Side-chain recognition between a helical minibinder and human Mucin-6

A protein surface that mixes hydrocarbon, charged groups and exposed backbone poses a problem of compromise. A partner must cover the nonpolar atoms while leaving the polar ones either in water or in hydrogen bonds. The site considered here, on the gastric mucin Mucin-6 (MUC6), was of this kind, with nonpolar side chains on its strands bordered by largely polar loops.

The target sequence was GHCSLEGGSFVTTFDARPYRFHGTCTYILLQSPQLPEDGALMAVYDKSGVSHSETSLVAVVYLSRQDKIVISQDEVVTNNGEAKWLPYKTRNITVFRQTSTHLQMATSFGLELVVQLRPIFQAYVTVGPQFRGQTRGLCGNFNGDTTDDFTTSMGIAEGTASLFVDSWRAGNCPAALERETDPCS

The 89-residue minibinder began as DTLREEAERLYDEARKLMEEAIRAFEAGNFEEAFRLAMEAGRLITEAIRLAAEAIKEGDTDPWTIILLRYAEWLAEIVEEFIERVAEEL

A model of the two together, with the target as the first chain:
């Protein structure tokens, strides 16, 4: 399954449903019982242009009981607030520079994240087949049916992206981006 | 202990009880499976309440939201399991 976060807040779900939203928050991209230690993948969006409605991806965060790995548009990778030299490895996760413009987070539990740093900060999420039917968040539910990909955190299938996206906000934002060093903007 | 920390402890206990409930169901111990699942349901309901209260009182840690979303998902699983077990009783 593939989920992409591209350009001006465009998202394509694991079931290939495209949508766009405008928001300046941290959102839950992916939760699944297949992620160890109650892990979640999150995306942080901020204002990107002269228009107040233009937003873009500024960071991707993997959060679990053990780790808070932040990959941000300033090209710094942190874990639990500490900057890390690449390649960076934990027991289950390796973060490394794939190319001069791309970073990759590879895991032993079937999650792969590729982050394009330049020219535009974008992210590509890949999950293995064990995740089928077992995901929630902005990347959808991975059940082969696009009609219910806009399922909210309350389990309600919505017809519009805005209600669906709002339900997956992680707090009043953007505290998740740099919670120890860069509280809410 | 914060509201978030207490919610986390209750969520962890509920998850463990559900693991035990599923094992009991697979062994054909349907009364035990039902009892364990009902207890897990009570704990997860309280965990959800505490996590939501933490957010209401200004907890901005994204972990609190992640925990709440997982707890809500587990509660759905628990409810479905209880219905399934009840069919065997």
């Amino acid at each position: 399954g593939h989920c992409s976060l591209e350009g001006g807040s465009f998202v394509t779900t694991f079931d290939a449903r495209p949508y766009r939203f405008h928001g300046t928050c941290t959102y839950i991209l992916l939760q699944s019982p297949q992620l160890p230690e109650d892990g979640a993948l999150m995306a942080v969006y901020d204002k990107s242009g002269v228009s107040h409605s233009e937003t873009s991806l500024v960071a991707v965060v993997y959060l679990s009981r053990q780790d808070k790995i932040v990959i941000s548009q300033d090209e710094v990778v942190t874990n639990n607030g500490e900057a890390k030299w690449l390649p960076y490895k934990t027991r289950n996760i390796t973060v490394f520079r794939q190319t001069s413009t791309h970073l990759q987070m590879a895991t032993s539990f079937g999650l792969e994240l590729v982050v394009q740093l330049r020219p535009i900060f974008q992210a590509y999420v890949t999950v293995g087949p064990q995740f089928r039917g077992q995901t929630r968040g902005l990347c959808g539910n991975f059940n082969g049916d696009t009609t219910d990909d806009f399922t909210t955190s309350m389990g309600i299938a919505e017809g519009t992206a805005s209600l669906f996206v709002d339900s997956w906000r992680a707090g009043n934002c953007p505290a998740a981006l740099e919670r120890e060093t860069d509280p809410c903007s | 202990d914060t509201l978030r920390e207490e919610a986390e402890r209750l969520y962890d206990e509920a998850r463990k009880l559900m693991e035990e409930a599923i094992r009991a169901f697979e062994a054909g111990n349907f009364e035990e499976a039902f009892r364990l699942a009902m207890e897990a349901g009570r704990l997860i309901t309280e965990a959800i309440r505490l996590a939501a209260e933490a957010i209401k009182e200004g907890d901005t840690d994204p972990w609190t939201i992640i925990l709440l979303r997982y707890a809500e998902w587990l509660a759905e699983i628990v409810e479905e399991f209880i219905e399934r077990v009840a069919e065997e009783l």

All structures and outcomes below were computed, and none was tested by experiment.

In the starting complex, the binder's third helix supplied most of the interface. Its P62, W63 and I66 covered a patch formed by target I28, A40, M42 and L63, while I65, R69, Y70, W73 and E76 reached the surrounding loops. The first helix met target D38 and R65. Each design was made from the best sequence so far, called the parent sequence, and judged against it.

When T64A/I66L was introduced into the starting sequence, predicted binding declined. Binder I66 had touched target I28, A40 and M42 and made a backbone hydrogen bond with Q31. Leucine, which branches one carbon farther out, reached target L63 but gave up I28 and Q31, and binder P62 lost target M42. Binder position 64 had no lasting contact before or after, although an indirect effect remained possible.

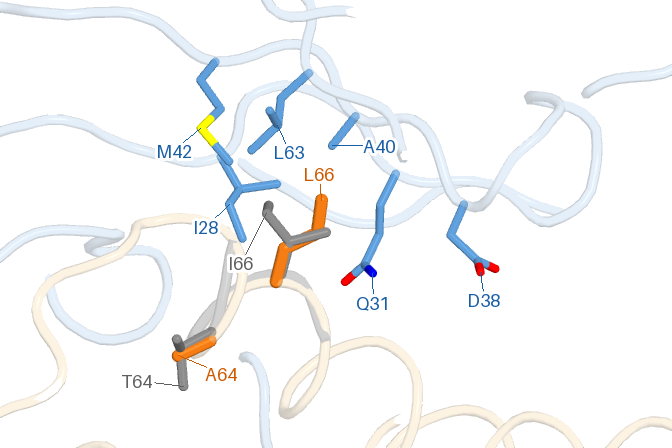
Binder mutations T64A/I66L near target I28, A40, M42 and L63, with old side chains in gray, new ones in orange and target residues in blue. Throughout, dashed lines are the polar contacts of just the one model drawn; the text counts only contacts that most of the models share.

Y11F/I66L seemed to hurt predicted binding severely. Phenylalanine lacks the hydroxyl that allowed binder Y11 to hydrogen-bond to target D38, and leucine changed the shape presented to the nonpolar patch. The binder could no longer be placed reliably on the target, so no new contacts were available to explain the loss.

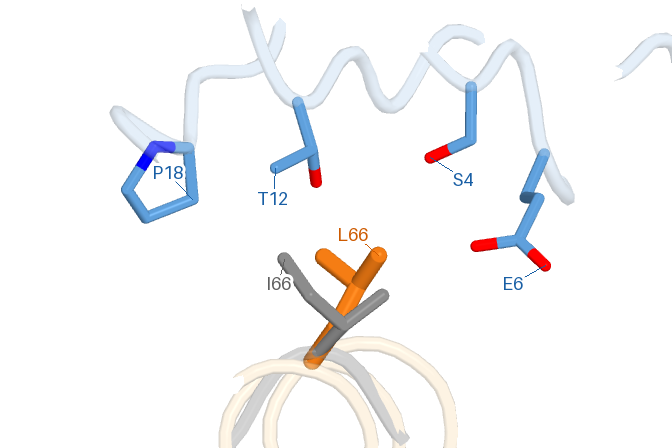
Binder mutation I66L, with the old binder laid onto the new pose, and target S4, E6, T12 and P18.

The design with I66L/L67F was expected to bind about as avidly as the parent sequence, which was retained. Binder L66 kept only target A40 and M42, and position 67 made no steady contact as either residue. Binder T60 and W63 gained target N172 and S64, respectively, while binder E8 lost its salt bridge to target R65. These shifts may have offset one another.

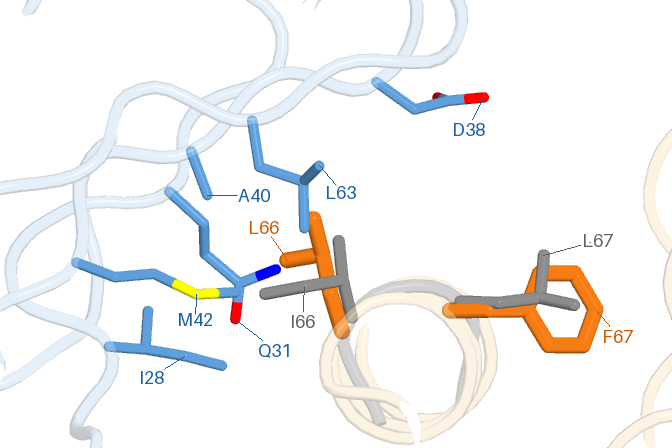
Binder mutations I66L/L67F with target I28, Q31, A40 and M42.

When W63K was introduced, predicted binding improved greatly, and this design became the parent sequence. The tryptophan had lain against target D38, L63 and R65. Lysine left D38, stayed against the other two and added a hydrogen bond to the backbone of target R65, although the salt bridge from binder E8 disappeared. A flexible hydrocarbon chain ending in an amine may have suited this border between nonpolar and polar surface.

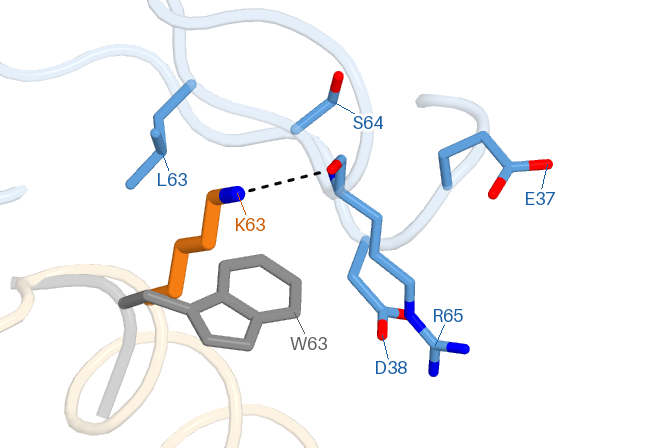
Binder mutation W63K with target D38, L63, S64 and R65.

K63W/I66L/E72L appeared to do great harm to modelled binding. It removed the lysine that bonded to the target backbone, the isoleucine that rested on target I28 and A40, and a glutamate that only grazed target S153 and M154. No dependable arrangement of the complex emerged, and the damage could not be assigned to one mutation.

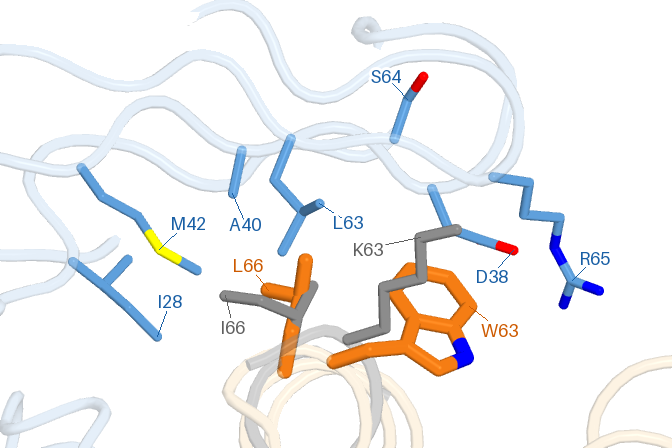
Binder mutations K63W and I66L with target I28, A40, M42, L63 and R65.

The binder carrying K63W/T64V/I66L was predicted to bind far less avidly than the parent sequence. Its W63 regained target D38 at the expense of the hydrogen bond to the R65 backbone, and its V64 found no steady partner. Yet binder L66 covered the whole nonpolar patch, and the first helix gained polar links to target D38 and R65. Losing the lysine may have mattered, but the contacts explained the size of the decline poorly.

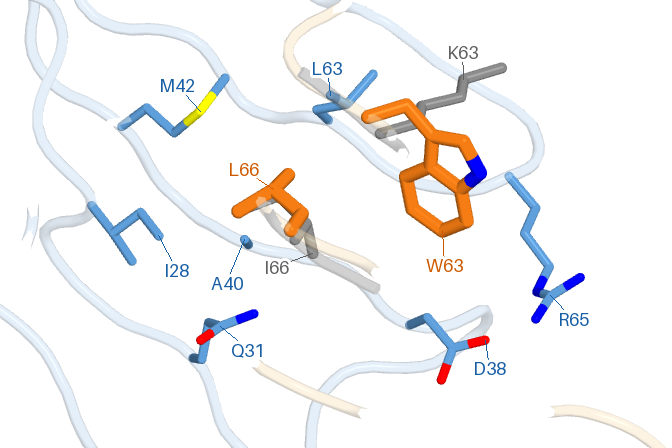
Binder mutations K63W and I66L with target I28, Q31, D38, M42, L63 and R65.

With I65Y/I66L, computed binding improved, and both mutations joined K63 in the parent sequence. Binder I65 had touched only target A170, whereas tyrosine extended to G171. Glycine leaves its backbone exposed, offering a flat surface for an aromatic ring. Binder L66 exchanged target I28 and Q31 for M42 and L63. Binder E8 and R15 formed salt bridges with target R65 and D38, respectively, though R15 also approached the like charge of R65, and binder K63 lost its backbone hydrogen bond. Since no earlier design with I66L had improved, the tyrosine was the likelier contributor, but it was not tested alone.

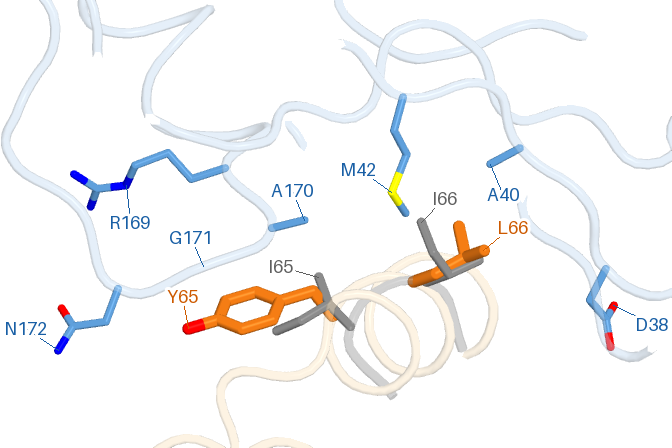
Binder mutations I65Y/I66L with target A40, M42, A170 and G171.

K63W/Y65I/Y70W seemed to weaken predicted binding. Binder Y70 had hydrogen-bonded to the backbone of target S32 and G39. Tryptophan there bonded to the backbone of target D38 instead and spread onto P33. Binder W63 again met target D38, L63 and R65, and binder I65 still reached A170 and G171. With two reversions present, the effect of the larger ring at position 70 could not be separated.

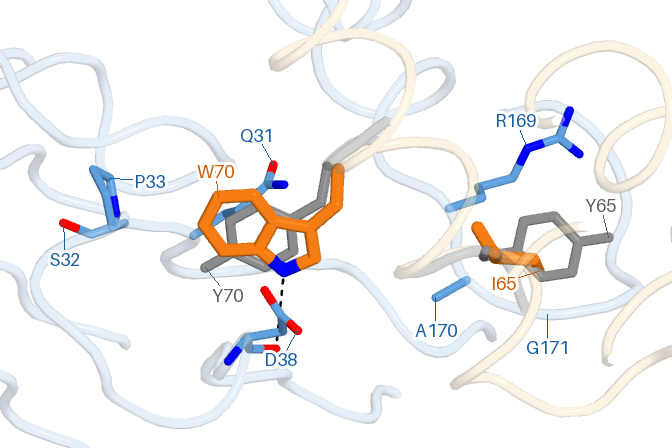
Binder mutations Y70W and Y65I with target S32, P33, D38, A170 and G171.

The design with K63W/Y65I/I77L was expected to bind much less avidly than the parent sequence. Binder position 77 had no persistent contact in either form, W63 added target D38 and R65, and I65 kept the tyrosine's neighbours. The contacts offered no clear cause, but the shared reversions suggested that K63, Y65 or both had been useful.

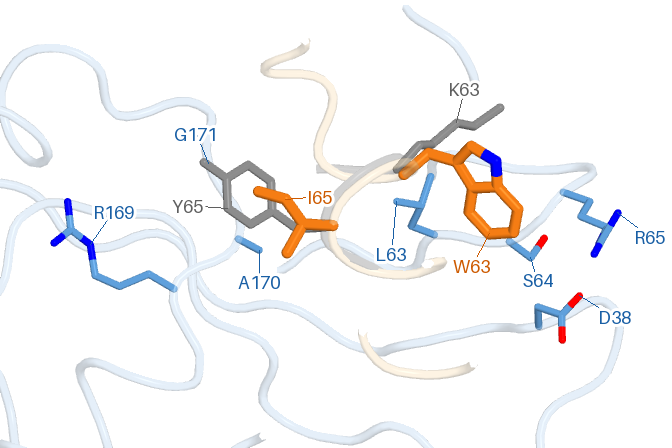
Binder mutations K63W and Y65I with target D38, L63, R65, A170 and G171.

When K63W/T64I/Y65I was introduced, predicted binding fell sharply. Binder I65 lost target G171, E8 parted from target R65, and R69 left target I28. Binder W63 resumed its usual contacts, L66 gained target I28 and Q31, and I64 engaged nothing steadily. The paired reversions were again the common feature.

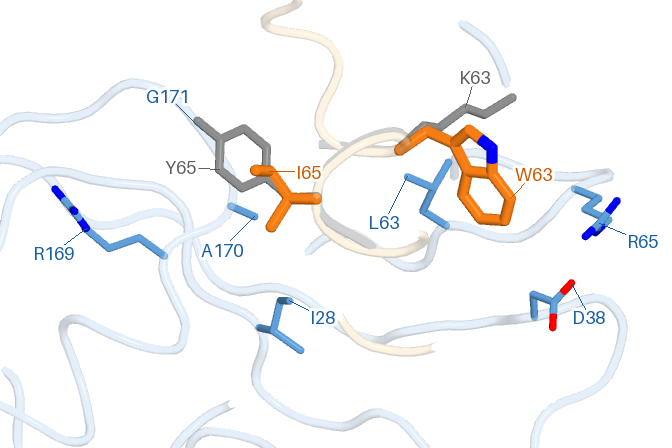
Binder mutations K63W and Y65I with target I28, D38, L63, R65 and A170.

M38E/T60E/K63W seemed to help predicted binding slightly, and it gave the next parent sequence. In a binder loop, T60 had merely brushed target A170, G171 and N172, while the longer glutamate settled against N172. Binder position 38, in the second helix, made no steady contact, and W63 recovered target D38 and R65. No mutation could be credited singly, but tryptophan was evidently acceptable in a design that kept Y65. This pointed toward loss of the tyrosine as a cause of the preceding declines.

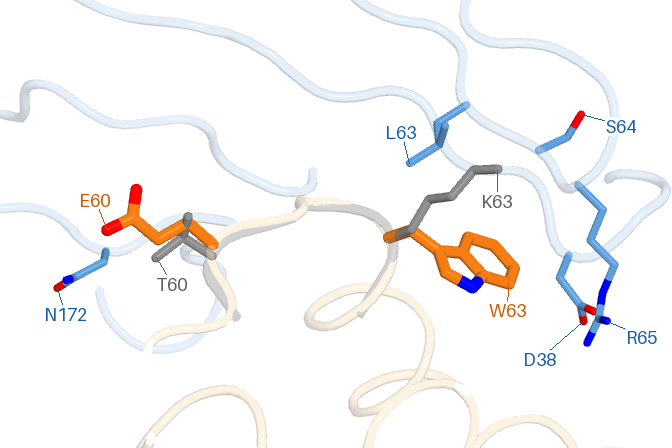
Binder mutations K63W and T60E with target D38, L63, R65 and N172.

The binder with I22E/L50E was predicted to bind about as well as the parent sequence and was not carried forward. These positions, in its first and second helices, held no steady contact with the target as either hydrocarbon or carboxylate. A new hydrogen bond from binder R69 to target S153 brought no evident benefit.

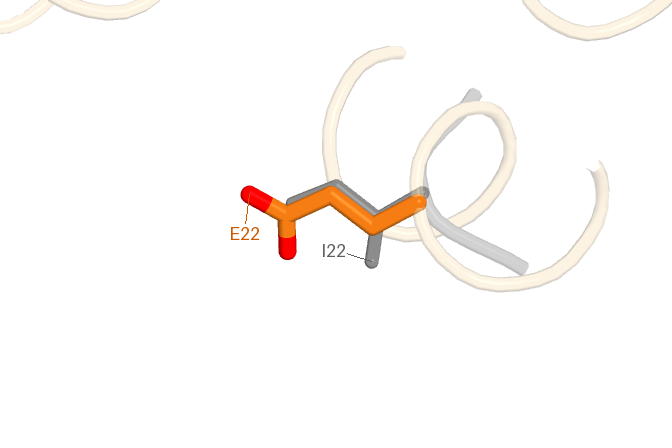
Binder mutation I22E, with no target residue close enough to be drawn.

On introduction of E38M/E60D/Y65I, modelled binding declined. The shorter aspartate at binder position 60 lost target N172, binder W63 lost target L63, and position 38 remained uninvolved. Binder I65 touched target A170 and G171, as tyrosine had. The result was consistent with a ring covering this loop better than a branched chain, although the other mutations could have contributed.

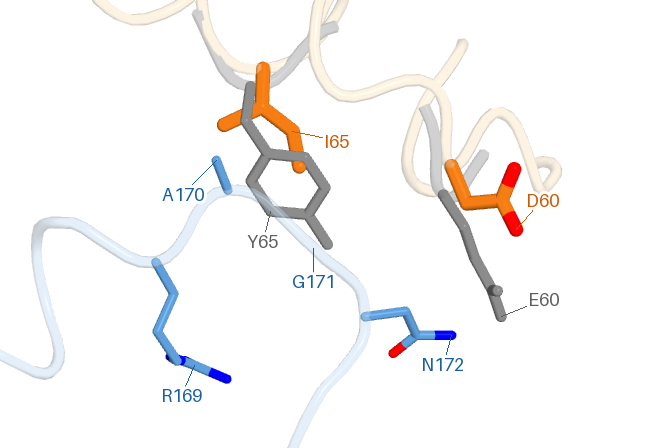
Binder mutations Y65I and E60D with target R169, A170, G171 and N172.

A52Y/E60D seemed not to matter for predicted binding, and the parent sequence stood. The tyrosine in the binder's second helix only skimmed target M154, and aspartate replaced the glutamate's contact with target N172 by a glancing approach to the same loop. Close contact from position 60 therefore looked dispensable, which cast further suspicion on Y65I in the previous design.

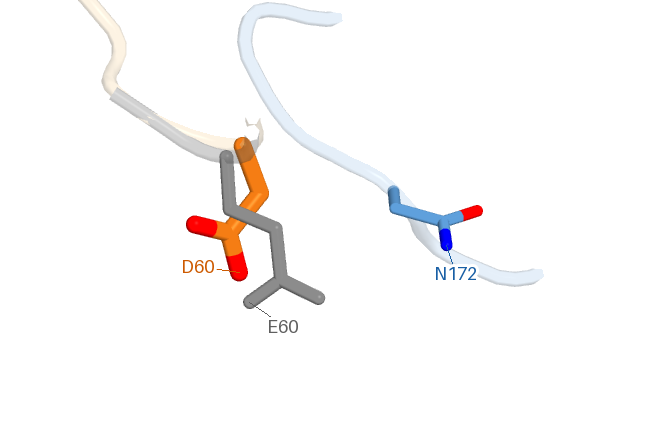
Binder mutation E60D with target N172.

The design with Y11F/E60D was expected to bind slightly more avidly, and it became the parent sequence. Binder F11 gave up the hydrogen bond to target D38 and lay only loosely beside D38 and R65, while binder D60 just reached target G171 and N172. These sparser contacts did not explain the gain, although an exposed hydrogen bond is often worth little because water competes for both partners.

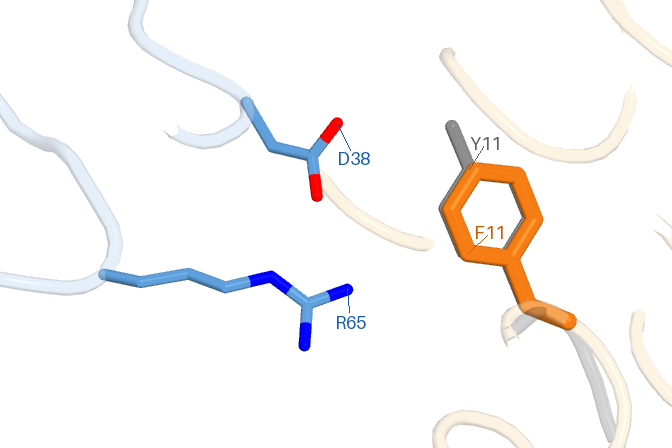
Binder mutation Y11F with target D38 and R65.

When P62I was introduced, predicted binding declined. Proline had rested on target M42 alone, and isoleucine additionally reached T26, L63, K68 and A170. However, binder Y65 lost a hydrogen bond to the backbone of target G171, and binder E8 lost its salt bridge to target R65. The bulkier residue may have displaced the helix, or proline may have been better at organizing its first turn.

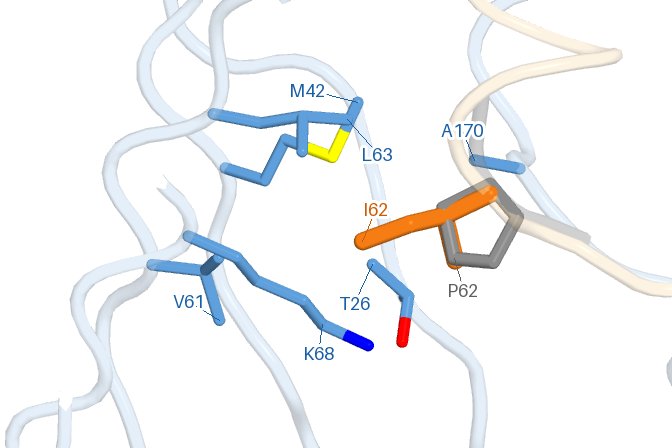
Binder mutation P62I with target T26, M42, L63, K68 and A170.

R69L appeared to hurt computed binding. The binder's arginine had spanned target I28, S153 and W168, and leucine kept the two nonpolar partners but lost S153. Binder D60 and Y65 gained contacts with target N172, and binder L66 shifted from target M42 to L63. Arginine's length and polar tip probably suited a place where a serine lay near an aromatic ring.

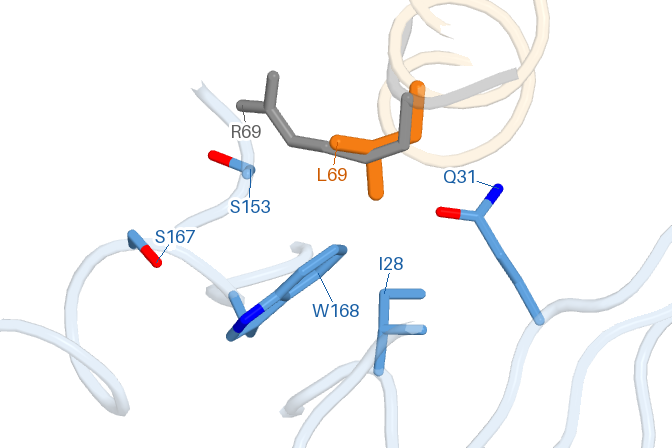
Binder mutation R69L with target I28, S153 and W168.

The best design overall was therefore the one produced by Y11F/E60D. It differed from the start by Y11F/M38E/T60D/I65Y/I66L and was predicted to bind far better, through a confidently modelled interface.

Its sequence was DTLREEAERLFDEARKLMEEAIRAFEAGNFEEAFRLAEEAGRLITEAIRLAAEAIKEGDDDPWTYLLLRYAEWLAEIVEEFIERVAEEL

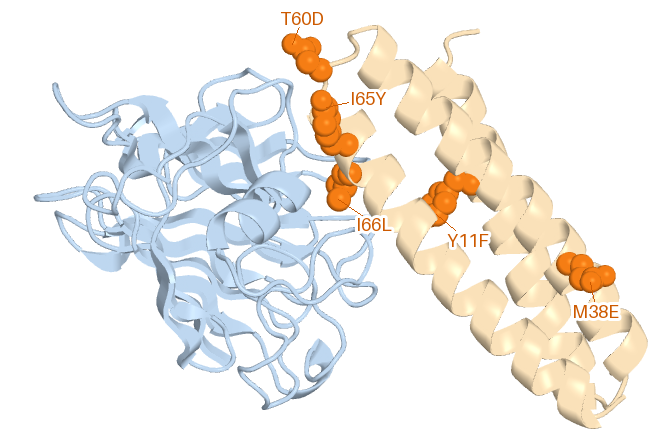
The whole final complex, with the target in pale blue, the binder in pale orange and the side chains that differ from the start as orange spheres.

The predictions favored a binder whose third helix set compact nonpolar residues, P62 and L66, against target A40 and M42, and larger side chains against the surrounding loops. Leucine was never shown to surpass isoleucine at position 66 by itself. Tyrosine was the apparent preference at binder position 65, where it lay along target R169 to G171 and bonded to the backbone. Binder position 63 accepted lysine or tryptophan, with lysine much preferred in the starting background, and position 69 favored arginine. Binder Y70 bonded to the backbone of target S32 and G39, W73 lay between target Q31 to P33 and Q134 to R136, and E76 paired with target R136. Binder E8, D12 and R15 supplied countercharges for target R65 and D38. Those six binder residues carried much of the interface, though none was varied alone.

The predictions argued against isoleucine at binder position 62, leucine at 69 and, less directly, giving up the ring at 65. Touching more of MUC6 was no guarantee of better predicted binding, which seemed to depend on covering its nonpolar patch while offering its loops side chains that could both pack and hydrogen-bond.